# Fitting a minibinder to galactoside O-acetyltransferase

The binder covers a patch of strands and loops on galactoside O-acetyltransferase from Bacteroidota, where hydrophobic side chains lie among charged residues and accessible backbone groups. Every structure here is modeled, and every effect on binding is computed rather than measured.

Target sequence: MKLLQFVCLASYYGFARYLPVSYSKPFGKISKKIRYYLCKNIFAKTGHNANIERGAYFGKGTWVEIGKNSSIGVNSHIQNNTIIGDDVMMGTNTYMLDNTTHNFARTDITMIAQGKKKYADRSQVIIGNDVWIGRDVMILGSKIIADGSIIGARTLLTKNFPPYSIIGGNPSKLIRSRLEPKD

Starting binder: MKYKVIFEFKGEEFEIEVDGPFVFSFKHKDKEYWGVIRKSSGELWIYENKDGNIILVEKIPLKDVKKIKLEKE

In silico complex, binder last:
Amino acid sequence: MKLLQFVCLASYYGFARYLPVSYSKPFGKISKKIRYYLCKNIFAKTGHNANIERGAYFGKGTWVEIGKNSSIGVNSHIQNNTIIGDDVMMGTNTYMLDNTTHNFARTDITMIAQGKKKYADRSQVIIGNDVWIGRDVMILGSKIIADGSIIGARTLLTKNFPPYSIIGGNPSKLIRSRLEPKD
Amino acid sequence: MKYKVIFEFKGEEFEIEVDGPFVFSFKHKDKEYWGVIRKSSGELWIYENKDGNIILVEKIPLKDVKKIKLEKE
Repeated sequence: MKLLQFVCLASYYGFARYLPVSYSKPFGKISKKIRYYLCKNIFAKTGHNANIERGAYFGKGTWVEIGKNSSIGVNSHIQNNTIIGDDVMMGTNTYMLDNTTHNFARTDITMIAQGKKKYADRSQVIIGNDVWIGRDVMILGSKIIADGSIIGARTLLTKNFPPYSIIGGNPSKLIRSRLEPKD
Repeated sequence: MKYKVIFEFKGEEFEIEVDGPFVFSFKHKDKEYWGVIRKSSGELWIYENKDGNIILVEKIPLKDVKKIKLEKE
């Protein structure tokens, strides 16, 4: 890890993530700029006008890519390897949950005693362009959120859906396609 | 804008019409796949949709991927 990258990471988690939300007055705009420039020195790619909101968590963030005009929502939890396209609106409390790491197949001992899986691959979420993620969405495991998707609030995303899908529910279901005619 | 993305995967040539060349889906032998064009790596990453999750199955250098802008109306 480069020295500048490490200093920016420490500064982000030490104070910048606690600064006001970007839309707060009078300090929201400067708070957004501080988080942006720290993250630009952390992330693998940071697009113009990206908005890393108050409380956003991304681990080390060294493999994060975020496109132009996209956001990581207030108090959202993304992975170190998350890829976000352009023009993404991410709601508050979006949470990317890894695959389970605990063994449970045996019923003759406790799950704590069965321990964790040792070989689980790191989950990855890839978000396309022009995506709208509602608040309190949970994304389970490795997923693609295709271009033009809308994910309703409090959805548990358990599947991959075609581009321009409106998605909702727990477990997630296709509500309808934005491409369907309304005339 | 619509584009035609042309690449070879599993010994077959694919021509996929996309509206924006970042993330797209396609099928091969009843399996669902996703393509992700990553300018940062200069590669097309192909994922298989397996039981609601994605698994990376191939990386194709973008030099081997043709992108043709289609006439729009």

The starting binder, 73 residues long, is the first lead. Its F22, V23, W34, V36 and Y47 rest against the target, R38 forms a salt bridge, and N49, G52, N53 and I54 supply hydrogen bonds. Each candidate is built from the current lead and compared with it.

## Candidate 1

With W to F at position 34, predicted association with the target improves. Both rings, projecting from binder strand 4, contact target I144, N160 and F161. The smaller one may let the binder settle closer, since binder V23 gains packing against target G128, and binder N49 against target N160. This candidate becomes the current lead.

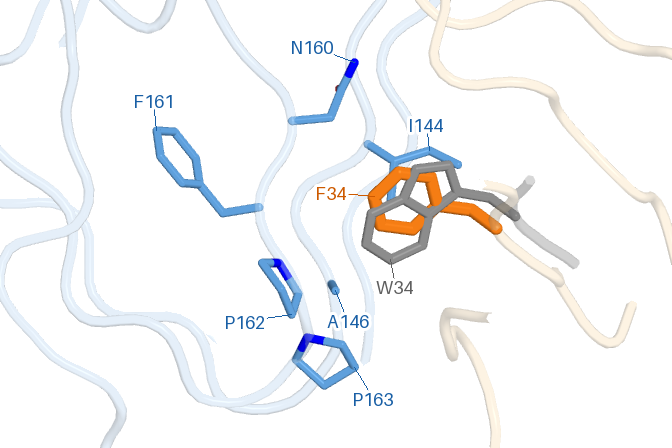
W to F at position 34 beside target I144, N160 and F161, with the old side chain gray, the new one orange and target residues blue. Here and below, any dashes link polar atoms that lie close in one sampled model; the description keeps to bonds found in a majority of the models.

## Candidate 2

Modeling suggests that P to S at position 21 with V to K at position 23 greatly loosens binding. No reliable pose emerges. Binder P21 only grazes the target, whereas V23 nestles against target G128 and A146, a site that may not accommodate a long, charged lysine. Neither substitution is kept.

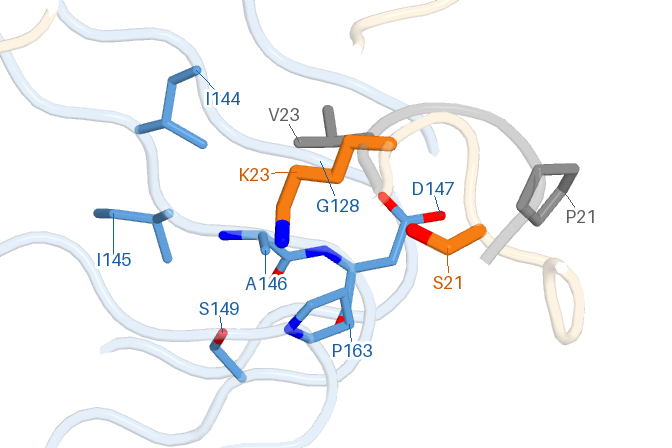
P to S at position 21 and V to K at position 23, overlaid on the earlier pose near target G128, A146 and D147.

## Candidate 3

With F to I at position 14 and G to A at position 20, the binder is expected to bind more tightly. Neither residue at position 14 makes lasting target contact, but alanine adds a methyl group to the loop and packs against target D147 and P163. That may explain the gain, although the substitutions are not tested separately. Both carry forward.

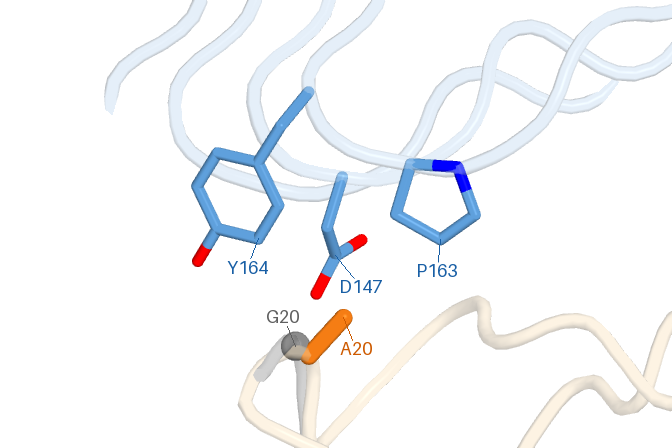
G to A at position 20 near target D147, P163 and Y164.

## Candidate 4

When E to R at position 32 is introduced, the modeled complex is about as tight as before. Arginine on strand 4 lies against target P162, which glutamate scarcely reaches, but the contact brings no evident benefit. The current lead stands.

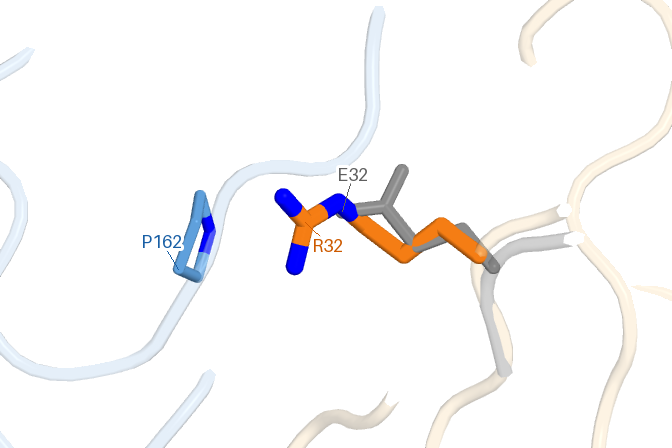
E to R at position 32 beside target P162.

## Candidate 5

Predicted affinity following G to H at position 52 is maintained. This loop residue keeps its backbone hydrogen bonds to target K143 and N160, and new packing against target K159 apparently adds little. Glycine stays.

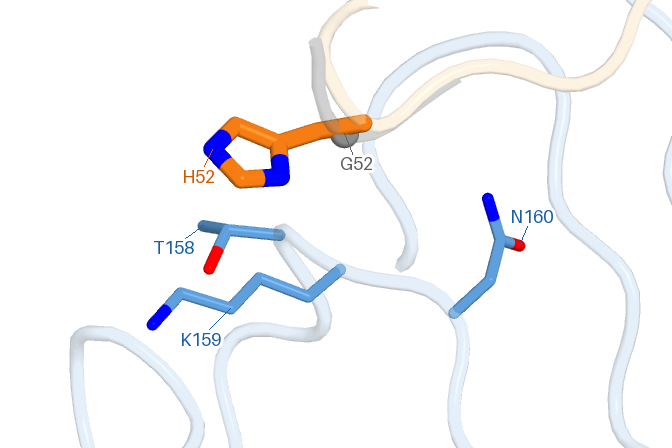
G to H at position 52 near target T158, K159 and N160.

## Candidate 6

With F to W at position 34, predicted association deteriorates sharply. Tryptophan reaches the same target residues, but binder F22 loses packing against target G85, and binder V23 loses contacts with target G128 and D147. Although binder R38 gains target I83, the bulkier ring seems to unseat the neighboring segment. Phenylalanine stays.

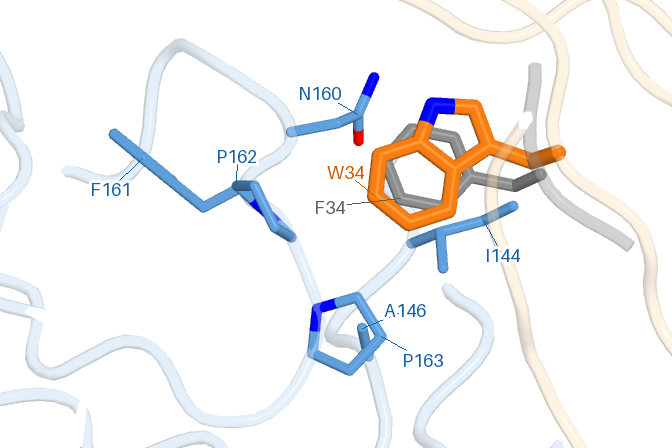
F to W at position 34 beside target I144, N160 and F161.

## Candidate 7

Modeling suggests that F to Y at position 22 with V to Y at position 23 greatly loosens binding. The binder has no convincing placement. The original residues fit against target G85, G128, N129 and A146, where added bulk and hydroxyl groups may find little room. The pair is discarded.

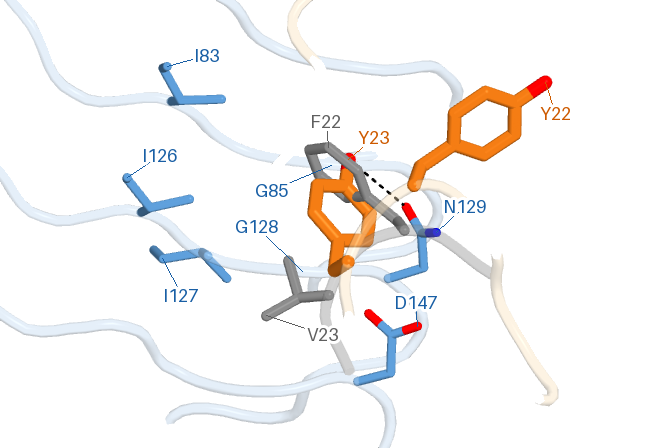
F to Y at position 22 and V to Y at position 23 near target G85, G128 and N129.

## Candidate 8

With V to K at position 23 and F to L at position 34, the binder is expected to bind far less tightly. Its pose becomes uncertain. Lysine again looks suspect, but losing the aromatic ring beside target I144 and F161 could also contribute. The current lead stands.

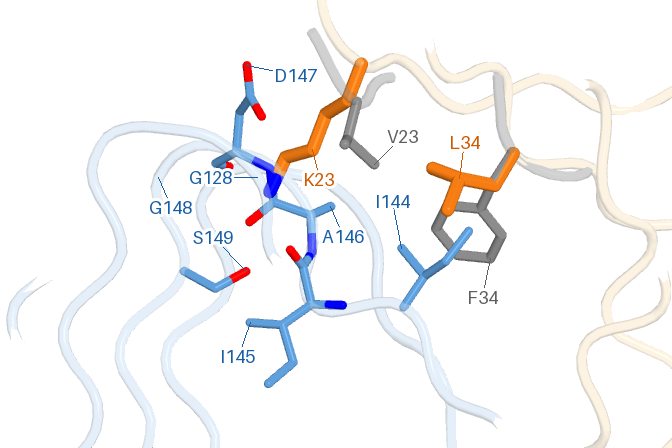
V to K at position 23 and F to L at position 34, overlaid on the earlier pose near target G128, I144 and A146.

## Candidate 9

When P to S at position 21 and S to E at position 40 are introduced, the modeled complex is tighter. Both lie in loops. Binder S21 gains a backbone hydrogen bond to target D147, while binder E40 forms a salt bridge with target K45 despite the nearby negative charge of target E65. Either could help, and both carry forward. Serine's acceptability here further implicates lysine in candidate 2.

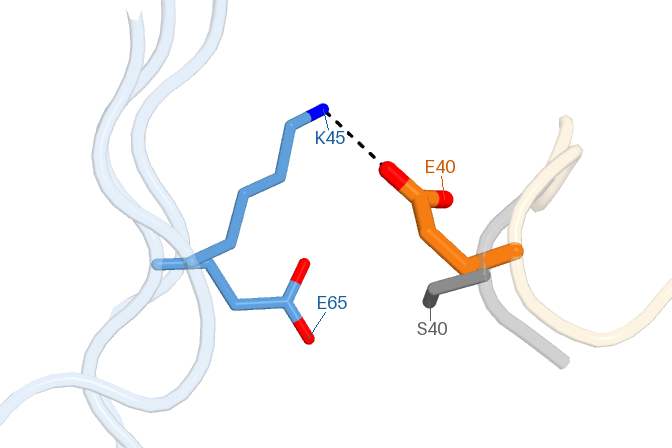
S to E at position 40 near target K45 and E65.

## Candidate 10

Predicted affinity following F to Y at position 34 and G to Q at position 52 decreases. Tyrosine keeps the ring's packing and adds a hydrogen bond to the backbone of target F161, but position 52 loses its bond to target N160. That loss or the hydroxyl's extra bulk could be responsible. Neither substitution is retained.

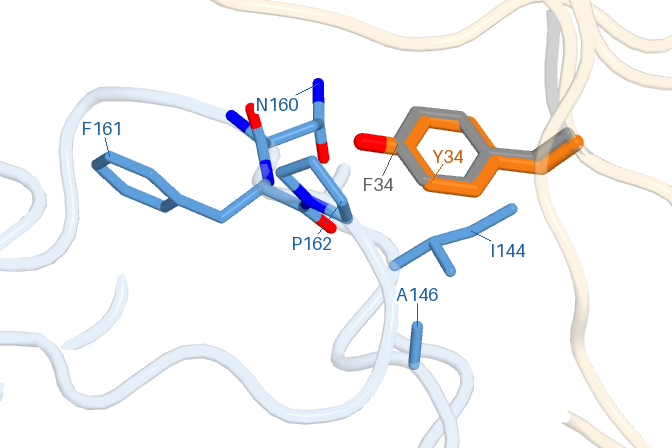
F to Y at position 34 beside target I144, N160 and F161.

## Candidate 11

With D to P at position 19, predicted association holds. This loop residue still touches target Y164, adds a backbone hydrogen bond to it and reaches target L179. The extra contacts yield no clear advantage, and aspartate stays.

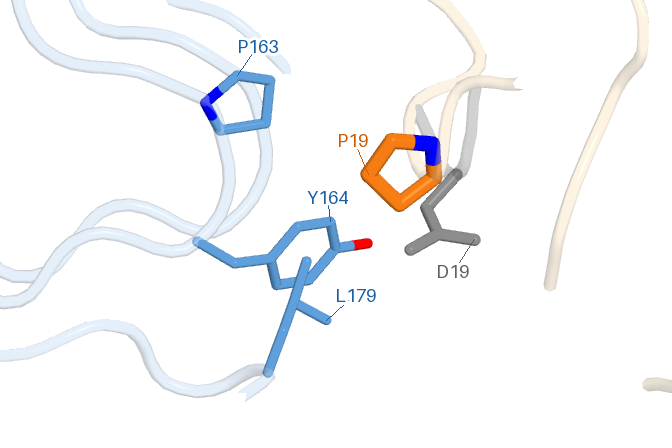
D to P at position 19 near target P163, Y164 and L179.

## Candidate 12

The modeled complex suggests that E to Y at position 40 with N to H at position 49 greatly loosens binding. Tyrosine trades the salt bridge with target K45 for packing. Histidine on strand 5 preserves the contacts with target N160, yet binder N53 and I54 lose their hydrogen bonds to the target's S142–K143 segment. Either loss may matter, and the pair is dropped.

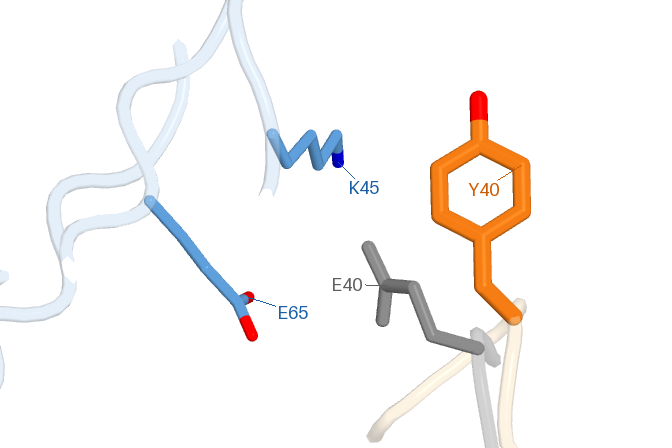
E to Y at position 40 near target K45 and E65.

## Candidate 13

With V to I at position 36 and Y to R at position 47, the binder is expected to bind far less tightly. No dependable arrangement is found. Both original strand residues cover target I126, and the tyrosine also covers target I144, so charge or crowding on this hydrophobic patch is a plausible cause. The current lead stands.

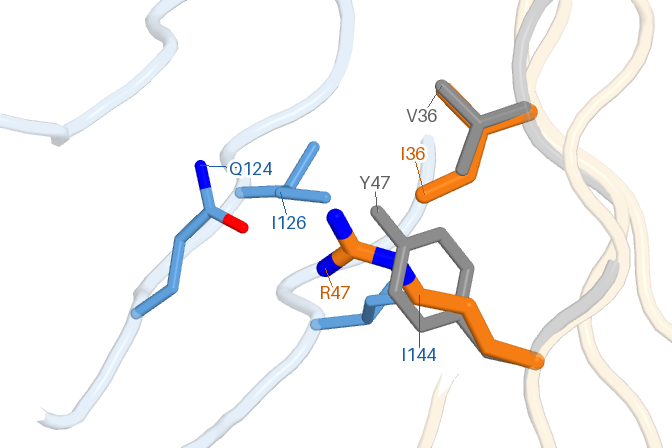
V to I at position 36 and Y to R at position 47, overlaid on the earlier pose near target I126 and I144.

## Candidate 14

When S to A at position 25 and N to Q at position 53 are introduced, modeled binding is essentially no different. Alanine settles against target P163. Glutamine keeps the hydrogen bond to the backbone of target S142, loses that to target K143 and touches target G141. These changes may offset one another, and neither substitution is kept.

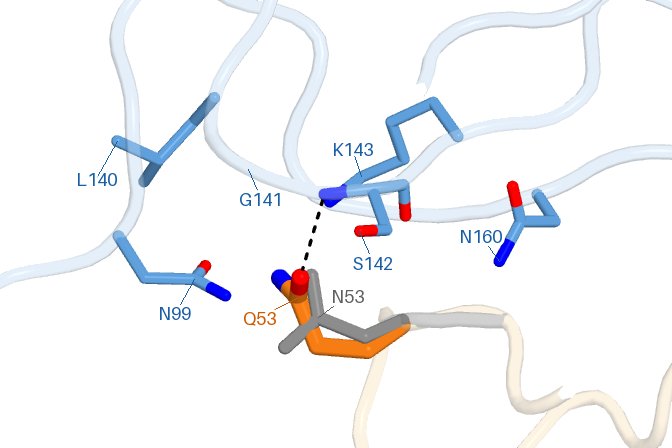
N to Q at position 53 near target G141, S142 and K143.

## Candidate 15

Predicted affinity following R to Y at position 38 and Y to M at position 47 falls steeply. The binder's placement becomes unreliable. The pair removes both the charge that pairs with target E65 and the ring covering target I126 and I144, so their effects cannot be separated. Both are discarded.

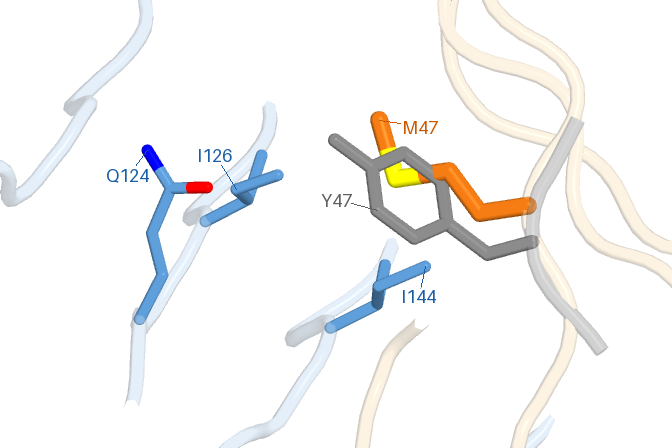
Y to M at position 47 near target Q124, I126 and I144.

## Candidate 16

With E to K at position 13, predicted association holds. Neither residue at this strand 2 position makes sustained target contact, which probably explains why reversing the charge matters little. Glutamate stays.

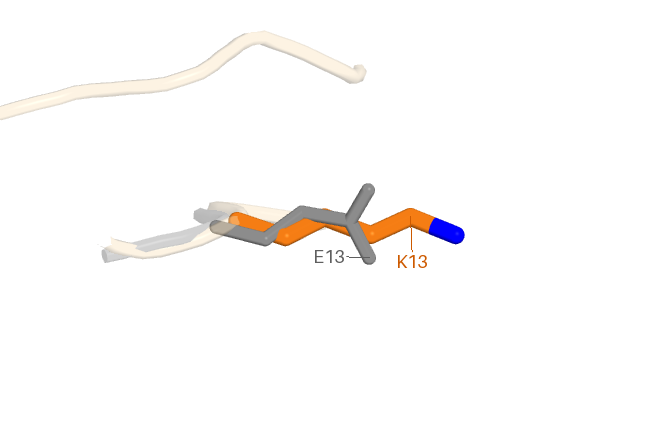
E to K at position 13, with no target residue close enough to draw.

## Candidate 17

The modeled complex suggests that V to T at position 18 tightens binding. Neither side chain steadily touches the target from strand 2. Elsewhere, binder S21 gains a hydrogen bond to target N129, and binder V23 pairs backbone to backbone with target D147. The effect seems indirect, and that pairing alone cannot explain it, since it also appears in candidates 10, 11, 12 and 16. Threonine carries forward.

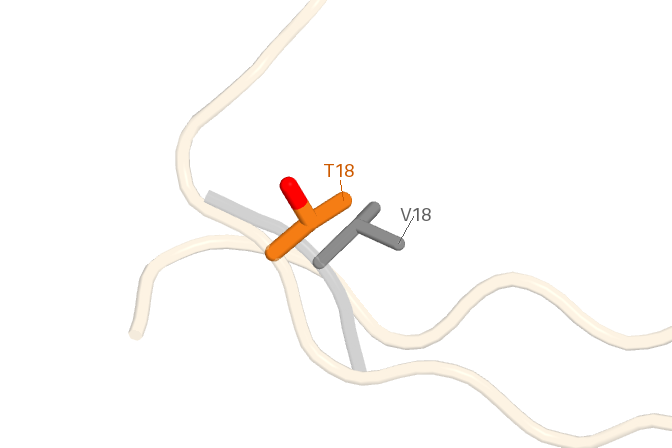
V to T at position 18, with no target residue close enough to draw.

## Candidate 18

With A to P at position 20 and F to Y at position 34, the binder is expected to bind far less tightly. Proline adds packing against target Y164, and tyrosine again bonds to target F161. However, binder D19, S21 and V23 lose hydrogen bonds to target Y164, N129 and D147, respectively. A stiffened loop or a larger side chain at position 34 could displace them. Neither substitution is kept.

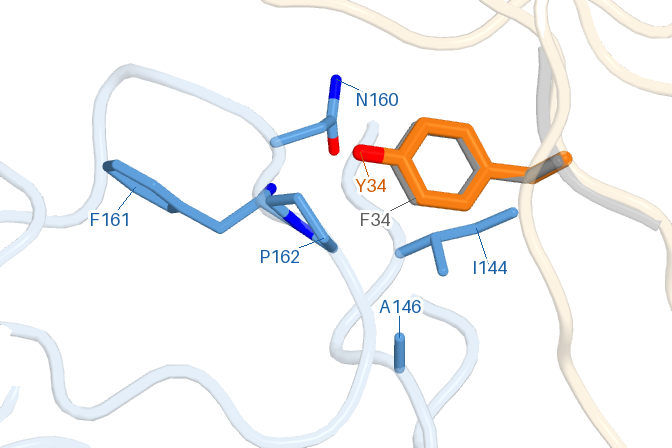
F to Y at position 34 beside target I144, N160 and F161.

## What this target wants from a binder

Candidate 17 is the best design overall, predicted to bind far better than the starting binder, with a confidently modeled interface. Its substituted residues are I14, T18, A20, S21, F34 and E40.

Final binder: MKYKVIFEFKGEEIEIETDASFVFSFKHKDKEYFGVIRKESGELWIYENKDGNIILVEKIPLKDVKKIKLEKE

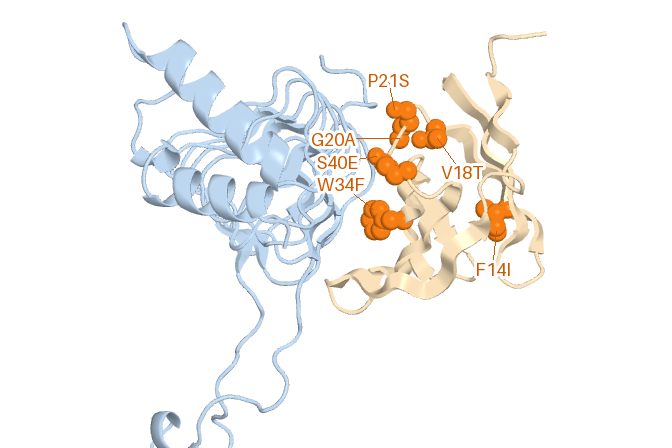
The final complex, with the target pale blue, the binder pale orange and side chains that differ from the start as orange spheres.

The predictions favor a closely fitted hydrophobic center. Against target I144 and F161, binder position 34 prefers phenylalanine to tryptophan. Binder V36 and aromatic Y47 cover target I126, while binder F22 and compact V23 fit around target G128.

Around this center, the models favor hydrogen bonds from binder positions 19–23 to target N129, D147 and Y164, and from binder N49 and positions 52–54 to target S142, K143 and N160. Threonine at binder position 18 appears to support the first group indirectly. Positive R38 and negative E40 on the binder complement target E65 and K45, whereas extra packing at binder positions 19, 32 and 52 offers little.

The predictions argue against lysine or tyrosine at binder position 23, tyrosine at 34 and replacement of the ring at 47, although these warnings all come from paired substitutions. Above all, they disfavor adding a local contact at the expense of the surrounding hydrogen bonds.